# Shaping a minibinder against a cyanobacterial cAMP-binding protein

The target is a cAMP-binding protein from Cyanophyceae: MVASLPHFGAGGNFVEYPSRSFLPTVPNRLWLIESGYVRSYIYTEEGSLIVMGIWGPGEVVGAALYSIHPVYLETITPVQARSTAWVTYANKQHLYAAYLKQAEALLVIRSQKRVELMVTKLLQWLGQRFGQSLEQGQVLELRLTHQDIAEILGVTRVTITRTFGLLEQQGFMQRLSTQRIILREADVWHYQI

The starting binder: VRIPKDDLRAAIRLARRNDGRTTVIMPAYPDDSSSGSDDDFIMVRVKISIDDDGRIDITIKIL

Backbone model:
């Protein structure tokens, strides 16, 4: 028997989405992320991809948060999420405030003049949002490829690969696995691809 | 079933960024859906290949 994907239904039940799935973006649908990570992004008229946010466990995202459309919600890991209705959501101001904080953080990160500083600030920011405390500090379980990071920062994948090598050589971070990193020179620990 | 053309275009753009190949799982809707039935969808696997001549091959499988 071929293992089937879970039925991806409407409604409020938890549903597992494989990595690299588009979550439906109809206007009245919000997604509460229970596990895994989702990126939101747009394409410019020239076809360039702009990442508008990274969303993880405990966060709510949907097309209604954005004024630019189409906006895409793509799973970047396996995701468990449940949907709820935008029109009846009680605390919309909280959702907009959370999005505004993320948009401001990404603007600051992308404004850095050096790619290595962009990367370190991105990793610190993700660690503060999604890091988990372990025996050695905070560890981030985030399965971002170098291409994913490149798209978040607006640089090339090759540049990201070179930058990670440099940061590890300098002792700024230590790779525990392909998807776990300890960030030793900051107040956060990171899990990295 | 029907895949929104913007979603398909986005998948093609992802393929271009990934050496001409991608596999994306995305929602598909009933052909005659209305705004009152926006909750009805299934997930399909869309495999996209773009050759050196720019020809786009799209394979769709209902999951």

All structures and outcomes here come from computation, not from experiment.

## The binder's loop and second strand

Problem: Is it correct to say that the D39E variant outperforms the starting design in predicted binding?

Solution: Incorrect; predicted performance is on par, and the starting design stays. In a binder loop, D39 forms a salt bridge with target R29. Glutamate keeps the negative charge but is one carbon longer, and it meets R29 through a backbone hydrogen bond instead.

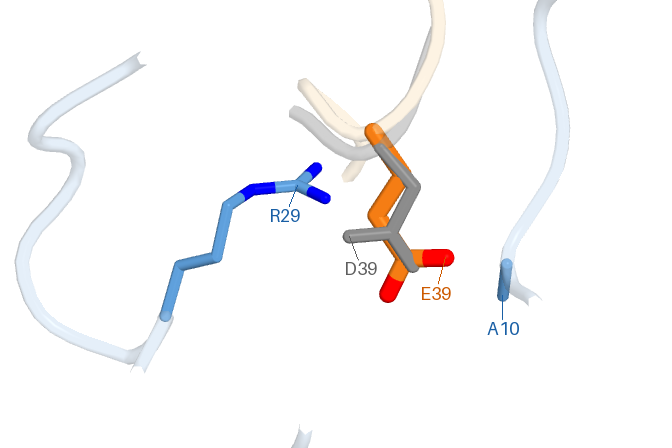
The D39E substitution, with the old side chain in gray, the new one in orange, and target A10 and R29 in blue. Dashes in these pictures mark polar contacts in a single prediction; the text counts only contacts that most of the models share.

Problem: True or false: M43V would cost the binder some of its binding.

Solution: True, binding is predicted to weaken, so M43 stays. This methionine in the binder's second strand rests against target Y17, while the valine variant cannot be placed reliably on the target. A short, branched side chain may fail to reach the ring.

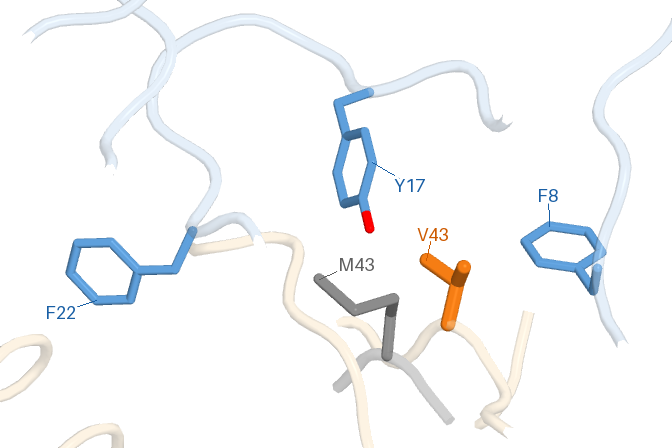
M43V, shown with target F8, Y17 and F22.

Problem: Does F41M leave binding unchanged?

Solution: No, modelled binding goes down, and F41 is kept. From its loop, binder F41 lies against target F8 and P24; with methionine, no dependable complex emerges. Both side chains are hydrophobic, which suggests that the flat ring itself suits these aromatic and proline partners.

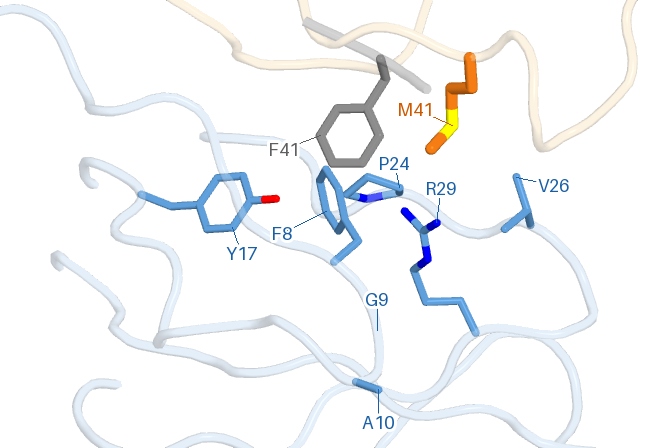
F41M, with target residues including F8, Y17, P24 and V26.

Problem: Does the M43K variant outperform the best design so far?

Solution: No; it is predicted to underperform and is dropped. Its placement on the target is uncertain. Lysine has the length that valine lacks, but brings a charge where binder M43 meets target Y17. Together, the two substitutions suggest that this position needs both reach and a nonpolar tip.

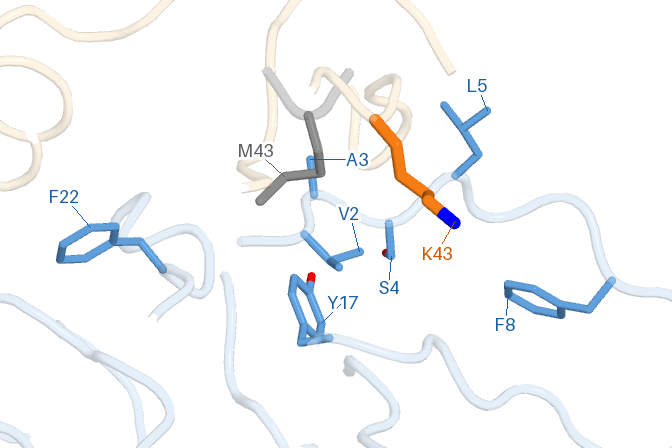
M43K, with target residues including L5, F8, Y17 and F22.

## The binder's first strand and loop residues

Problem: True or false: M26L would cost some binding.

Solution: False; computed binding is retained, though without a gain M26 stays. In the binder's first strand, M26 sits against target F22, which leucine only grazes. The binder also shifts: its D7 gains a hydrogen bond to target Y72, and its L14 meets target R20 and S21. In exchange, binder D6 leaves target P70, binder D7 leaves target F22, and binder A10 loses its backbone hydrogen bond to target Y43. These changes appear to cancel.

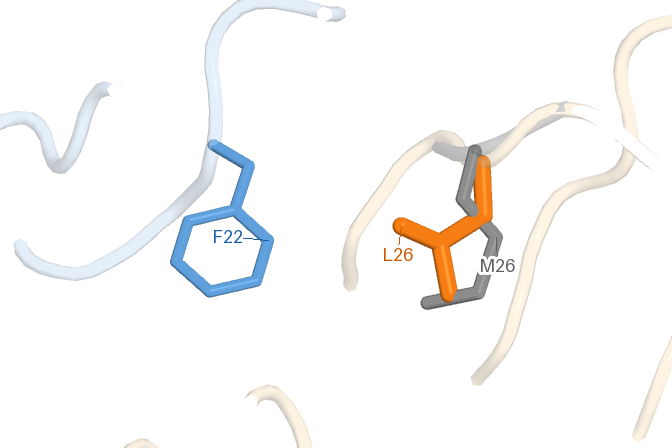
M26L beside target F22, with the old binder laid onto the new pose.

Problem: Does Y29E leave binding unchanged?

Solution: No, predicted binding falls, so Y29 remains. This binder loop residue only brushes target P24 and V26, yet the glutamate variant has no well-defined position on the target. Such faint contacts do not explain the loss, although a charge may be unwelcome beside two nonpolar residues.

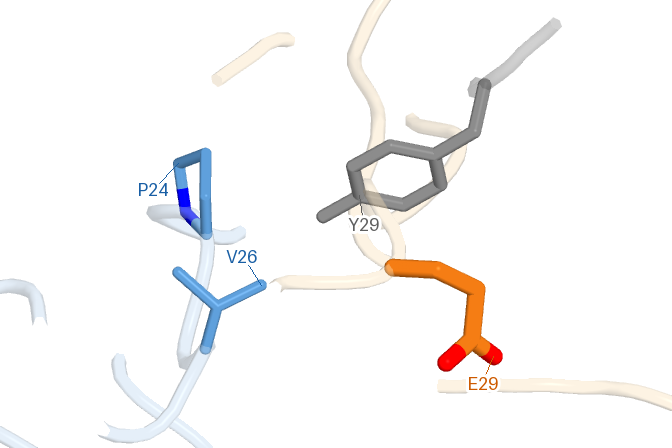
Y29E near target P24 and V26, with the variant laid onto the earlier design's pose.

Problem: Is it correct to say that D39R outperforms the best design so far?

Solution: Incorrect; it underperforms in the prediction and is set aside. The substitution reverses the charge that pairs with target R29, and the bound arrangement becomes uncertain. Repulsion between two arginines is a plausible cause, consistent with glutamate being tolerated here.

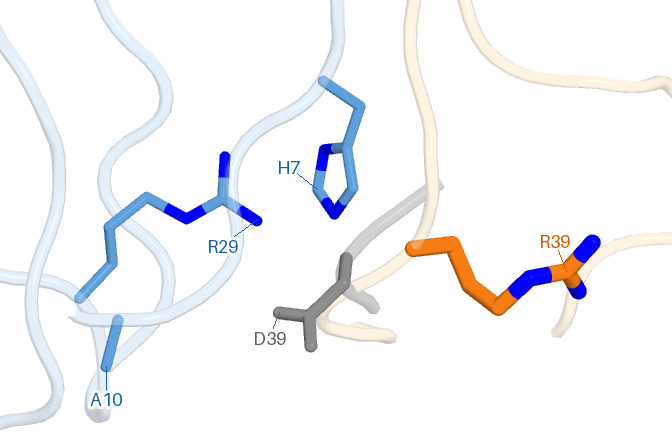
D39R, shown with target H7, A10 and R29.

## The binder's helix and first strand

Problem: True or false: A10E with D39Q would cost the binder some binding.

Solution: True, a loss is predicted, and neither is kept. In the binder's helix, A10 nestles among target F22, Y43 and Y72, with a backbone hydrogen bond to Y43. The variant finds no convincing fit. Glutamate may crowd these rings, while glutamine removes the loop's charge opposite target R29. This step cannot separate the two effects.

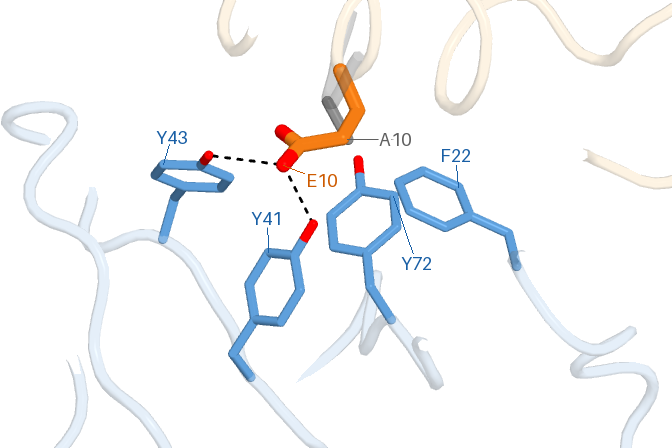
A10E among target F22, Y41, Y43 and Y72.

Problem: Does T22Y leave binding unchanged?

Solution: No, predicted binding goes up greatly, making this the best design so far. Binder T22, in the first strand, has no lasting contact with the target, whereas tyrosine hydrogen-bonds to target R20 and E74. Its ring probably carries the hydroxyl, which can both donate and accept hydrogen bonds, across a gap that threonine cannot span. Binder V24 also gains contact with target S21, while packing is lost between binder D6 and target P70, and between binder A10 and target Y43.

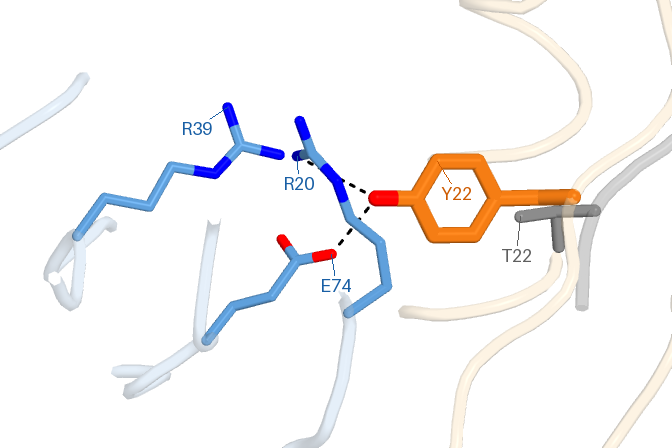
T22Y, shown with target R20, R39 and E74.

Problem: Is it correct to say that adding R17A and V24I improves on the T22Y design?

Solution: Correct; the pair is predicted to bind better, and both carry forward. In the helix, binder R17 lies against target L49 and forms a salt bridge with target E151; alanine merely skims target Q147 and E151. In the strand, binder I24 keeps valine's contacts with target S21 and F22 and adds R20 and E74. Binder D6 regains target P70, while binder L14 loses target F22. Isoleucine's extra carbon may fill space usefully, but neither substitution is tested alone.

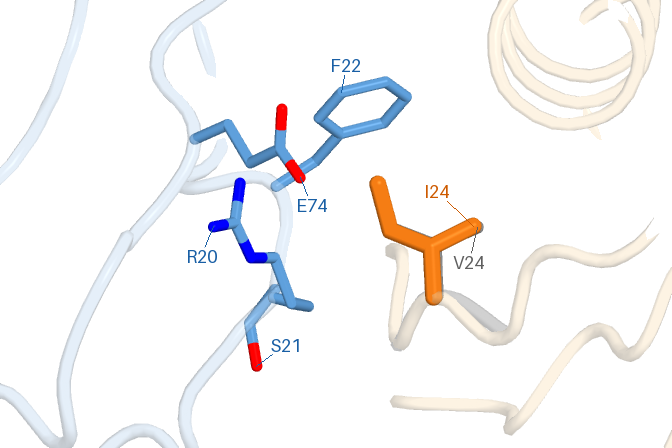
V24I beside target R20, S21, F22 and E74.

Problem: True or false: A17Y with I25S would cost some binding.

Solution: True, computed binding drops, so binder A17 and I25 stay. The tyrosine hydrogen-bonds to the backbone of target G47, touches S48 and makes a backbone hydrogen bond to Q147. The serine preserves the strand's backbone pairing with target R20 and F22 and its contact with S21, but loses P18. Elsewhere, binder R45 gains hydrogen bonds to the backbone of target S19 and R20, and binder D6 leaves target P70. Lost nonpolar packing may outweigh the new hydrogen bonds, though either substitution could be responsible.

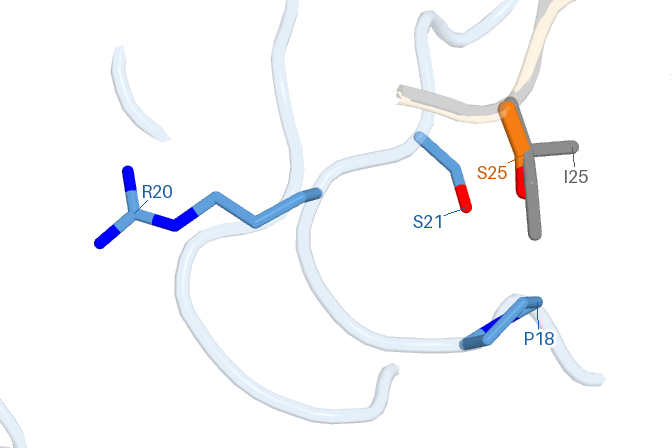
I25S beside target P18, R20 and S21.

## The binder's helix and loop

Problem: Do D6Q and F41E together leave binding unchanged?

Solution: No, predicted binding goes down sharply, and both are discarded. Binder D6 touches target P70 and makes a backbone hydrogen bond to Y72, while binder F41 now rests on target P6 and P24. The variant yields no trustworthy complex. Trading a ring for a charge beside two prolines seems costly, in line with F41M, but the share due to D6Q is unknown.

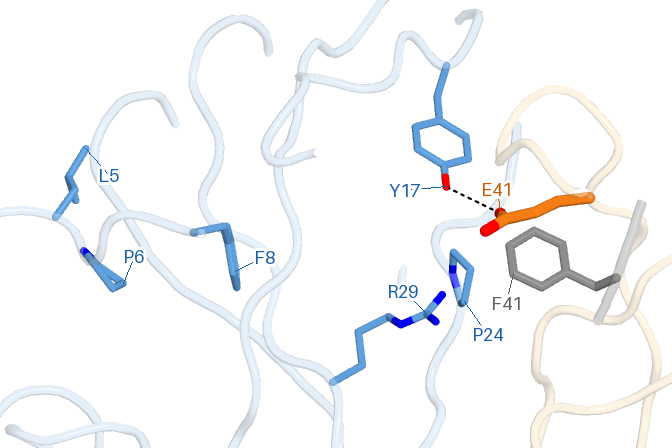
F41E, with target residues including P6, F8 and P24.

Problem: Is it correct to say that D7N outperforms the best design so far?

Solution: Correct; modelled binding improves, and N7 is adopted. At this helix position, aspartate and asparagine both lean on target F22, so the contacts do not explain the gain. Perhaps a neutral amide is easier than a charge to shield from water against the ring.

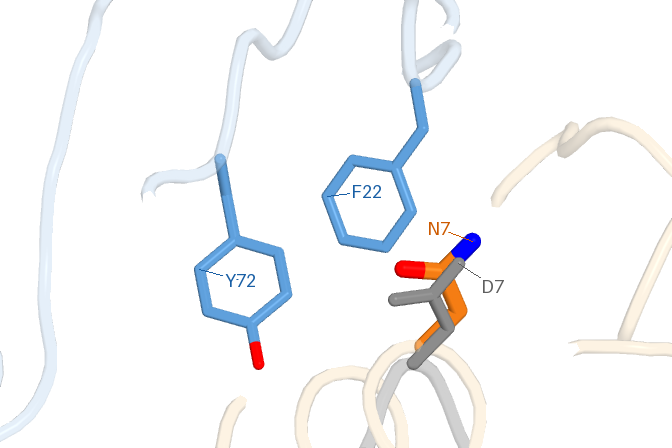
D7N near target F22 and Y72.

Problem: True or false: R13V would cost the binder some binding.

Solution: True, and the predicted loss is large, so R13 stays. Both side chains reach target Y43 from the helix, and with valine, binder A10 even recovers its packing and backbone hydrogen bond to Y43. The contacts leave the loss unexplained. Arginine may cover the ring better, and valine is generally less favorable in a helix.

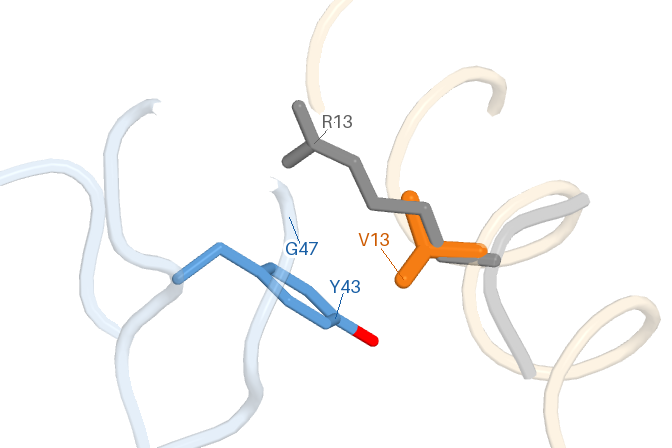
R13V near target Y43 and G47.

Problem: Does D39E, made on the best design so far, leave binding unchanged?

Solution: Yes, predicted binding is about the same, and D39 remains. By this step, binder D39 no longer has its salt bridge and only grazes target F8; glutamate makes similarly faint contact with target R29. Neither acid seems to contribute much in this setting.

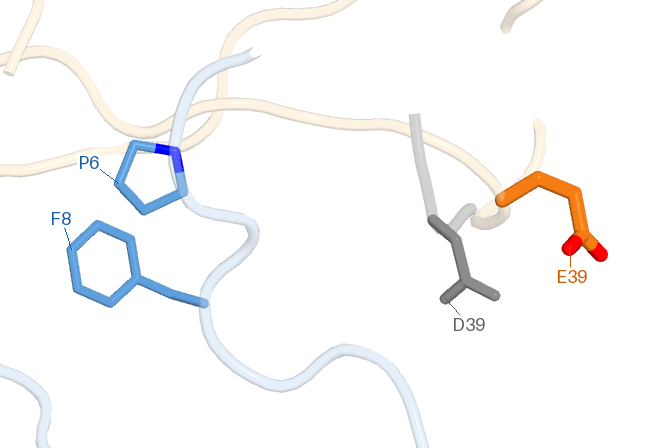
D39E, shown with target P6 and F8.

## The interface as a whole

The best design overall carries D7N, R17A, T22Y and V24I. It is predicted to bind far better than the start, with a confidently modelled interface.

Its sequence: VRIPKDNLRAAIRLARANDGRYTIIMPAYPDDSSSGSDDDFIMVRVKISIDDDGRIDITIKIL

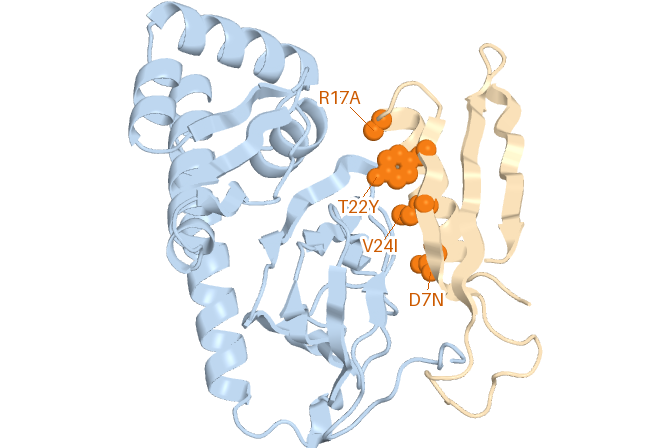
The final complex, with the target in pale blue, the binder in pale orange and side chains that differ from the start as orange spheres.

What does this target want from a binder? The predictions favor surrounding target F22 with uncharged side chains, here binder N7, A10, I24, M26 and P27. They favor a strand whose backbone pairs with target R20 and F22, as binder I25 does while its side chain covers target P18. The clearest single gain comes from tyrosine at binder position 22, reaching target R20 and E74.

Around that center, the predictions favor arginine at binder position 13 against target Y43, an aromatic ring at 41 against target P24, and a long nonpolar side chain at 43 against target Y17. They disfavor valine at binder positions 13 and 43, lysine at 43, methionine at 41, glutamate at 29 and arginine at 39. Glutamate at 10 or 41 and serine at 25 also look risky, though each is seen only alongside another substitution.